The surface that the nanobody covered was a largely hydrophobic patch, assembled from helix, strand and loop residues, on a beta-hydroxyacyl-ACP dehydratase from an unclassified member of the Spirochaetota. The target sequence may represent just one domain of that enzyme. Every structure here, and every gain, loss or tie in binding, was estimated by computation rather than measured.

Target sequence: MNELWHFLKNLTETDAHGISAETRLETGSLWFDGHFPGSPILPGIAQIAIVSDVLKEHAKRNSRDIAISGISRVRFRQFVRPGDTLQVTVTPDKHDPSVYKFRVLCNGQIACNGLMATAPRTRS

Starting nanobody sequence: QVQLVETGGGLVQAGGSLRLSCAASGRTSSISIWAWFRQAPGTEREFVALILEERVRAYADSVKGRFVISRDNDKNMAYLQMNSLKSEDTAIYYCGALGFERGNPTLRRPLPPYWGQGTQVTVSS

Predicted structure:
């Protein structure tokens, strides 16, 4: 197991029937490796992958097995750097419960936000 | 160690098309996300497109409807089809790829991300 990678912790259900999780990004994390010498920044794709996994775990805790079926309105608003703490929240949309609003907060400010749509995973 | 290599950049007239390719070489694992970013001189890097798993695509507003991201898992490649190019699309385009172990929200067994060195796209008027 490589200690240079992050992990999620403190997964809690929110008042809006979503889930929140957090992680602290270590300075030696491989997530920053090779991503801009002299200015390490957490890649946007890592943030999207983290959100996807949080959403899948939320579904699993509610006895659902889902696949991500869509992503829309993705905005990357600020850089995430080593030593930052991320809080990830996913909240179901009021009008379409298969769609989730997601936010990645970096030290209390939005780093990334958007929508993820879900569908039941078909087994084959 | 895995390396990503972008190809297909070059000089193209406004209104034209170009197809970028990104190949993963070396040992590869299951790649869950391919993405493209770009950086023009004097600007910050900006998100262009991503493809999550097999078919889930997202685009920056500035390229939506003109660019199409795709992947070929058998060849371990991703592509960016760029149509109706504008001078504002002039930039170095970077490919990225990321894999995770499926399932657990803790991401306790992550796979390292992979990055390319970039390919220049220049759109002339």

Residues are numbered sequentially along each chain, not by an antibody scheme. Each design was built on the working design, meaning the best one so far, and compared with it. All substitutions were in the binder.

## Design 1: Thr106 to Ser

In the Thr106 to Ser variant, predicted recognition of the target was poorer. Thr106, in CDR3, had no consistent contact with the target, and with serine there the binder could not be placed reliably. Serine keeps the hydroxyl and drops a methyl group, which might have loosened the loop, but the contacts did not explain the loss. The starting nanobody remained the working design.

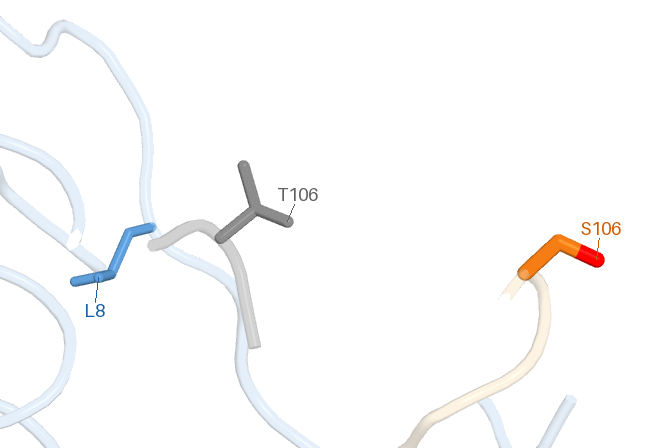
Thr106 to Ser is shown with target Leu8, with the old side chain in gray, the new one in orange and the target in blue. Dashes in these pictures mark polar contacts in a single prediction; the text follows the consensus of the predictions, so the two can differ.

## Design 2: Leu52 to Asn

In this model, Leu52 to Asn appeared to leave the binder much worse at binding the target. Leu52, in CDR2, had rested against Ile68 and Ile71 of a target strand, whereas the variant had no dependable bound arrangement. Asparagine is close to leucine in size, but its amide needs hydrogen-bond partners that isoleucine side chains cannot supply. That mismatch probably accounted for the loss, and leucine stayed.

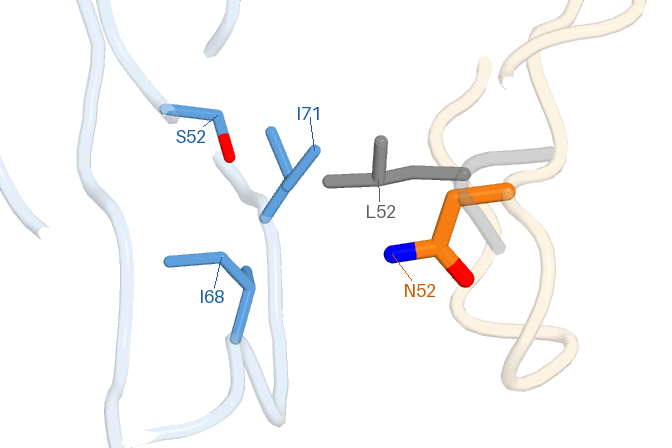
Leu52 to Asn is shown with target Ser52, Ile68 and Ile71.

## Design 3: Val56 to Phe

According to the structural model, Val56 to Phe sharply decreased binding to the target. Val56, also in CDR2, had lain along target Ile68, Ser69, Gly70 and Ile71. With phenylalanine, the placement of the binder became uncertain. Both side chains are hydrophobic, so shape was the likelier problem: a large, rigid ring may not fit where a compact valine sits close against a strand. The substitution was discarded.

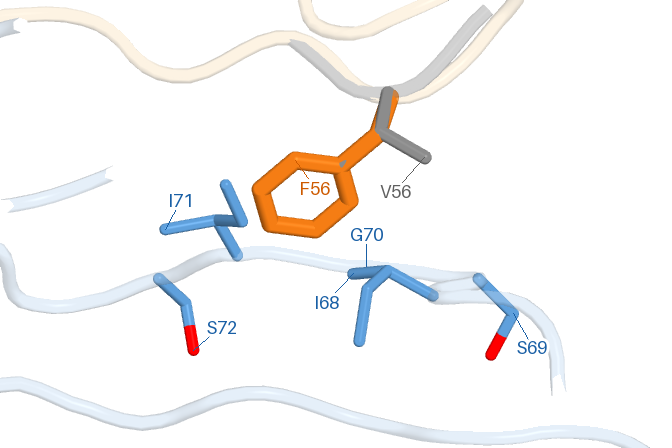
Val56 to Phe is shown with target Ile68, Ser69, Gly70, Ile71 and Ser72.

## Design 4: Arg102 to Leu

Arg102 to Leu was flagged as probably neutral for predicted affinity. Neither side chain at this CDR3 position engaged the target consistently. The binder shifted on the surface, and its Leu98 lost contact with target Ala46, apparently at little net cost. The positive charge seemed dispensable, but replacing it offered no advantage, so the working design kept arginine.

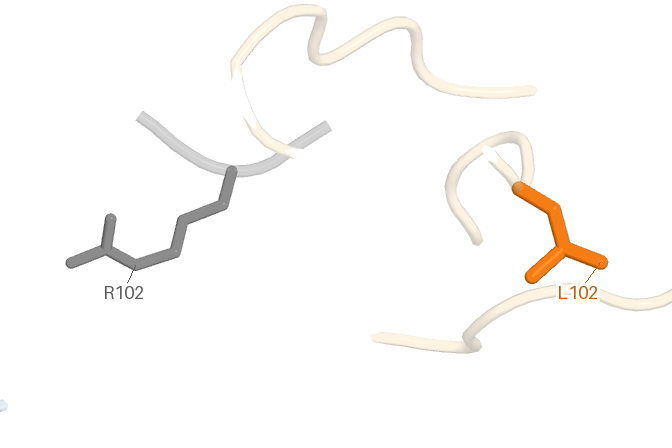
Arg102 to Leu is shown with no target residue close enough to draw.

## Design 5: Leu52 to Gly

Relative to the working design, Leu52 to Gly was predicted to bind far worse. Glycine removed the CDR2 side chain that had met target Ile68 and Ile71, and no trustworthy complex emerged. It also lets the backbone move more freely. Since asparagine and glycine had both fared badly, the simplest inference was that this position needed hydrophobic bulk to cover the isoleucines. Leu52 was retained.

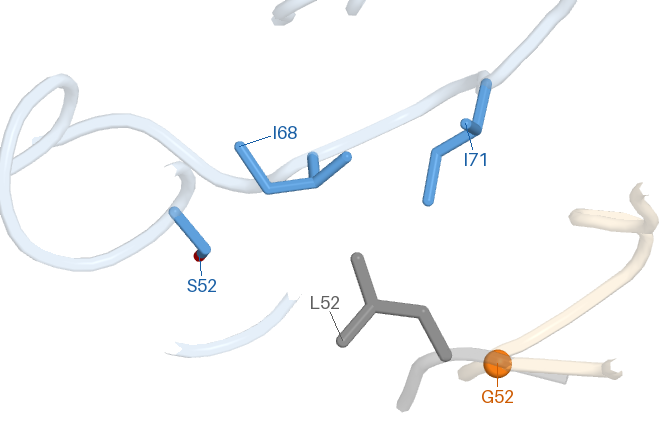
Leu52 to Gly is shown with target Ser52, Ile68 and Ile71.

## Design 6: Arg102 to Ile

Next to the working design, the Arg102 to Ile variant was predicted to bind about equally well. Isoleucine, like arginine and leucine, found no lasting partner on the target. Nearby in CDR3, Phe100 gained a contact with target Trp5, but an added contact did not amount to a better design. Hydrophobicity at position 102 seemed to offer nothing without a surface to bury it against, and the working design was unchanged.

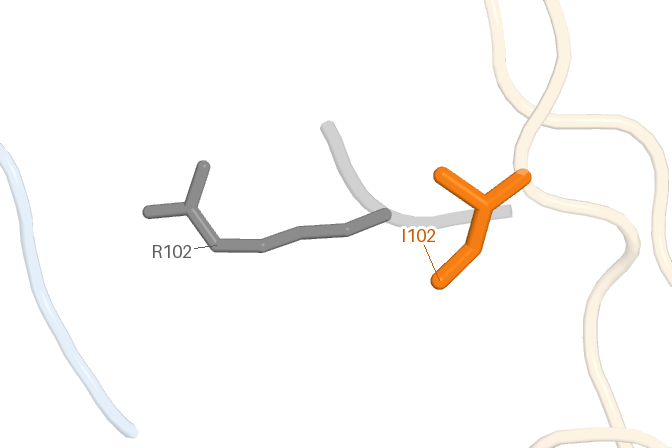
Arg102 to Ile is shown with no target residue near enough to appear.

## Design 7: Glu53 to Trp

In the Glu53 to Trp variant, computed recognition of the target was far poorer. Glu53, in CDR2, had formed a salt bridge with Lys56 on a target helix. Tryptophan cannot form that ion pair, and the variant did not settle into a clear binding position. The lost charge, the added bulk or both may have been responsible. Glutamate stayed.

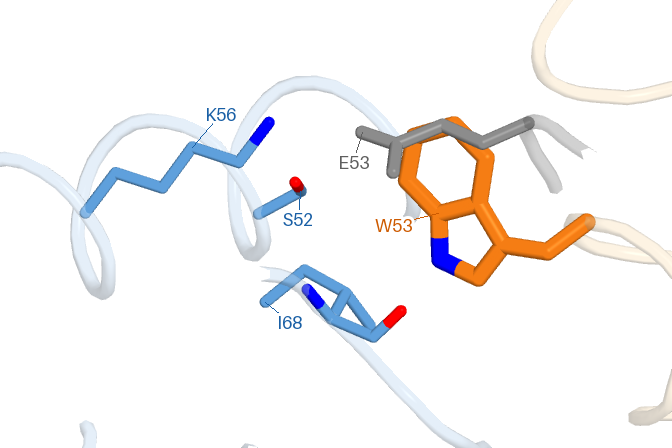
Glu53 to Trp is shown with target Ser52, Lys56 and Ile68.

## Design 8: Ala97 to Val and Leu111 to Phe

In this model, Ala97 to Val together with Leu111 to Phe appeared to leave the binder worse at binding. Both positions lay in CDR3, where Ala97 had only grazed target Ile45 and Leu111 had just reached target Trp5. Larger hydrophobic side chains can firm up such marginal contacts, but here the complex became uncertain. Crowding was one possibility, although the loss could not be assigned to either substitution alone. Neither was kept.

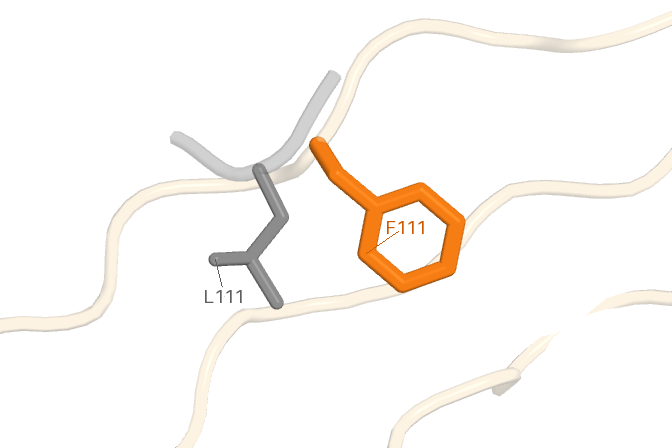
Leu111 to Phe is shown with no target residue close enough to draw.

## Design 9: Ile33 to Met

According to the structural model, Ile33 to Met decreased binding. Ile33, in CDR1, had nestled against the helical target residues Ile45, Ile48 and Ala49, while the methionine variant could not be positioned with confidence. Methionine is also hydrophobic, but longer, unbranched and more flexible, so it may have matched this surface less snugly. The working design kept isoleucine.

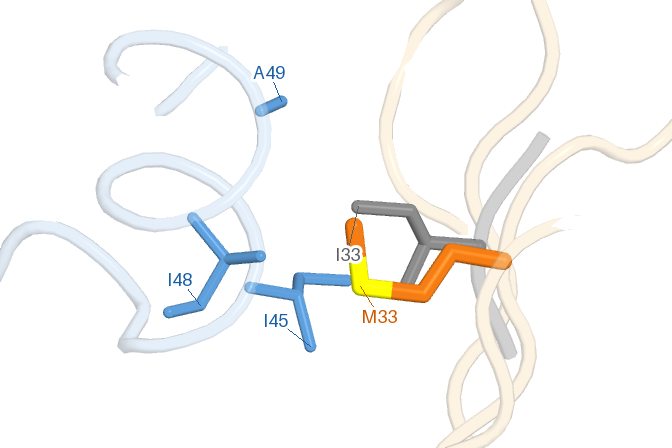
Ile33 to Met is shown with target Ile45, Ile48 and Ala49.

## Design 10: Leu107 to Gly

Leu107 to Gly was flagged as a predicted gain in affinity. Neither residue at this CDR3 position held a regular contact with the target, and framework Phe37 even lost its contact with target Ile45. The contacts therefore did not account for the improvement. Glycine might have allowed a more comfortable loop conformation, but that was conjecture. This variant became the working design.

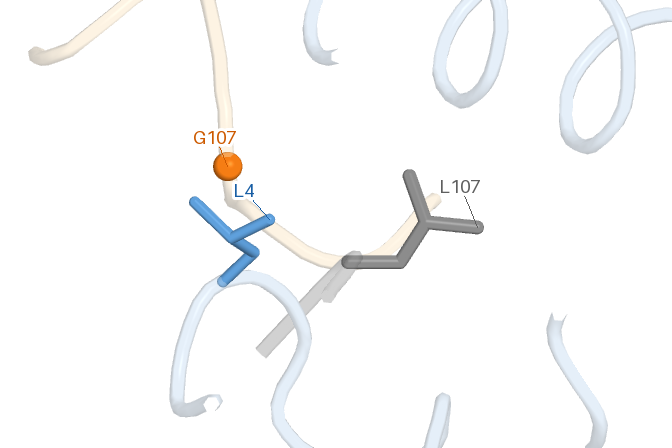
Leu107 to Gly is shown with target Leu4.

## Design 11: Ala97 to Lys

Relative to the working design, now carrying Gly107, Ala97 to Lys was predicted to bind worse. Alanine had sat at the base of CDR3 in slight contact with target Ile45, and lysine left the binding arrangement unresolved. A long, charged side chain is a poor partner for isoleucine. Both designs that enlarged position 97 had lost ground, suggesting limited room, although the valine design had also carried another substitution. Alanine stayed.

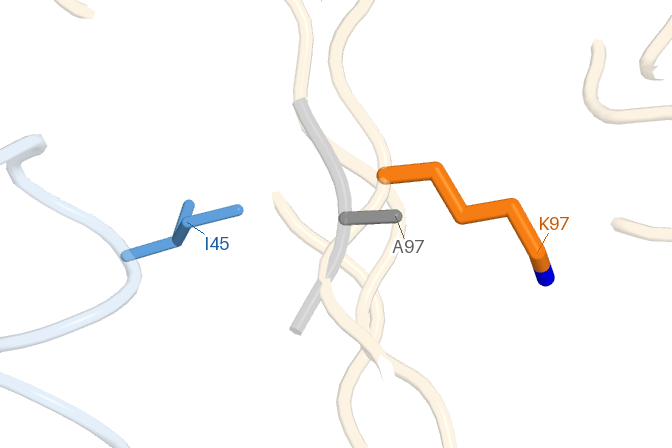
Ala97 to Lys is shown with target Ile45.

## Design 12: Pro110 to Leu and Pro113 to Glu

Next to the working design, the variant combining Pro110 to Leu and Pro113 to Glu was predicted to bind better. In CDR3, Pro110 had leaned on target Trp5 and Trp31, whereas Leu110 only brushed Leu4 and Trp5. Pro113 had contacted target Trp31 and Pro43. Glu113 instead lay against Trp31, Gly44 and Ile45 and hydrogen-bonded to the backbone of Gly44, Ile45 and Ala46.

These target residues run from a loop into the start of a helix, where backbone NH groups often lack partners and the helix dipole favors a negative charge. A carboxylate suits such a site even when the surrounding side chains are hydrophobic. This was a plausible source of the gain, but neither substitution was tested alone. Both were carried forward.

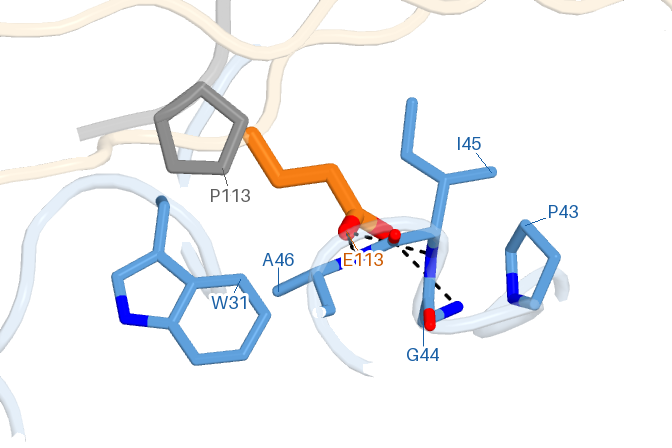
Pro113 to Glu is shown with target Trp31, Pro43, Gly44, Ile45 and Ala46.

## Design 13: Leu98 to Tyr

In the Leu98 to Tyr variant, modelled recognition of the target was much poorer. Leu98, in CDR3, had pressed against target Ile45 and Ala46, at the same helix end that Glu113 now engaged. With tyrosine, no convincing complex was predicted. Its ring and hydroxyl may have been too bulky and polar for this close, nonpolar contact. The substitution was dropped.

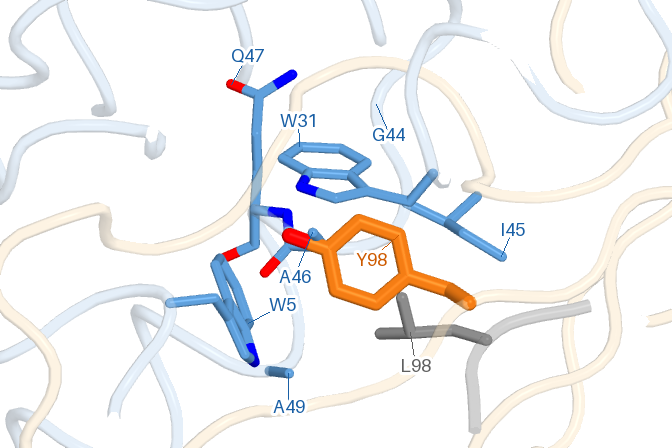
Leu98 to Tyr is shown with target Trp5, Trp31, Gly44, Ile45, Ala46, Gln47 and Ala49.

## Design 14: Leu98 to Val

In this model, Leu98 to Val appeared to leave the binder better at binding the target. Valine preserved the contacts with target Ile45 and Ala46, and binder Leu110 gained one with target Ile50. Set beside the tyrosine result, this suggested a tight space in which a shorter aliphatic side chain let CDR3 fit more closely. Val98 joined the working design.

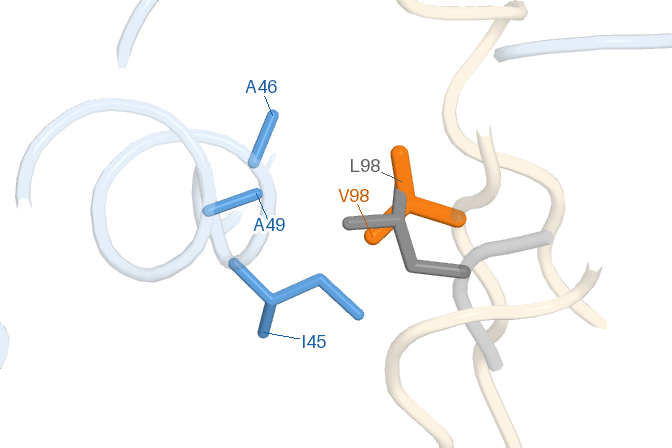
Leu98 to Val is shown with target Ile45, Ala46 and Ala49.

## Design 15: Arg55 to Leu

According to the structural model, Arg55 to Leu greatly decreased binding. Arg55, in CDR2, had no persistent target contact, yet the leucine variant lacked a well-defined position on the target. The contacts left this unexplained. Arginine may have supported the loop that presents Leu52, Glu53 and Val56, and it was retained.

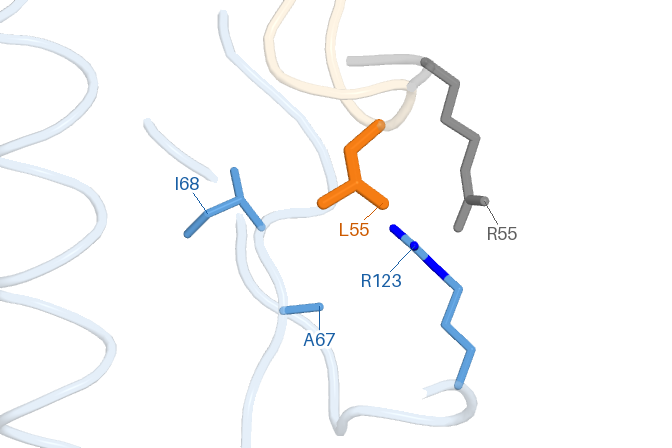
Arg55 to Leu is shown with target Ala67, Ile68 and Arg123.

## What the predictions favored

The best design overall was Design 14, which carried Leu98 to Val, Leu107 to Gly, Pro110 to Leu and Pro113 to Glu. It had a confidently modelled interface and was predicted to bind far better than the starting nanobody.

Final nanobody sequence: QVQLVETGGGLVQAGGSLRLSCAASGRTSSISIWAWFRQAPGTEREFVALILEERVRAYADSVKGRFVISRDNDKNMAYLQMNSLKSEDTAIYYCGAVGFERGNPTGRRLLPEYWGQGTQVTVSS

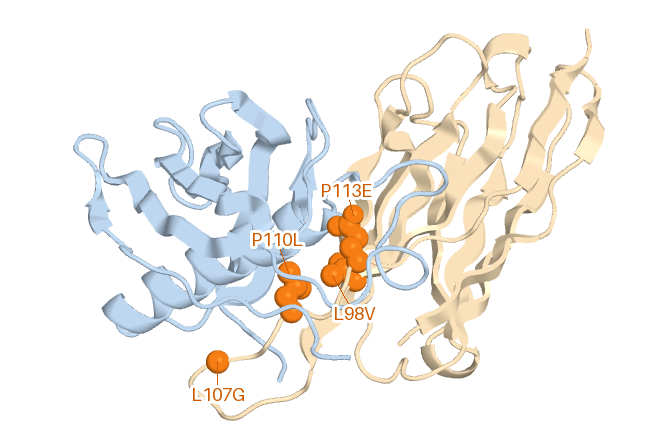
The final complex is shown with the target in pale blue, the binder in pale orange and the side chains that differ from the start as orange spheres.

The predictions favored closely fitting aliphatic side chains over the target's helix and strand. Binder Ile33 covered target Ile48 and Ala49, Val98 met Ile45 and Ala46, and Leu110 reached Leu4 and Ile50. Along the strand from target Ile68 to Ile71, the preferred binder residues were Leu52 and the compact Val56. The framework aromatics Phe37, Phe47, Tyr94 and Trp115 together covered loop residues including target Phe36, Pro43, Phe76 and Phe79, although none was varied.

The favored design placed charges where the target offered partners. Binder Glu53 paired with target Lys56, the untested Arg108 paired with target Asp53, and Glu113 hydrogen-bonded to the backbone from target Gly44 to Ala46.

The predictions argued against aromatic rings at binder positions 53, 56 and 98, a polar or absent side chain at 52, methionine at 33 and lysine at 97. Lack of a target contact did not make a position free to change: Arg102 was replaceable and glycine was preferred at 107, but the predictions favored keeping Arg55 and Thr106.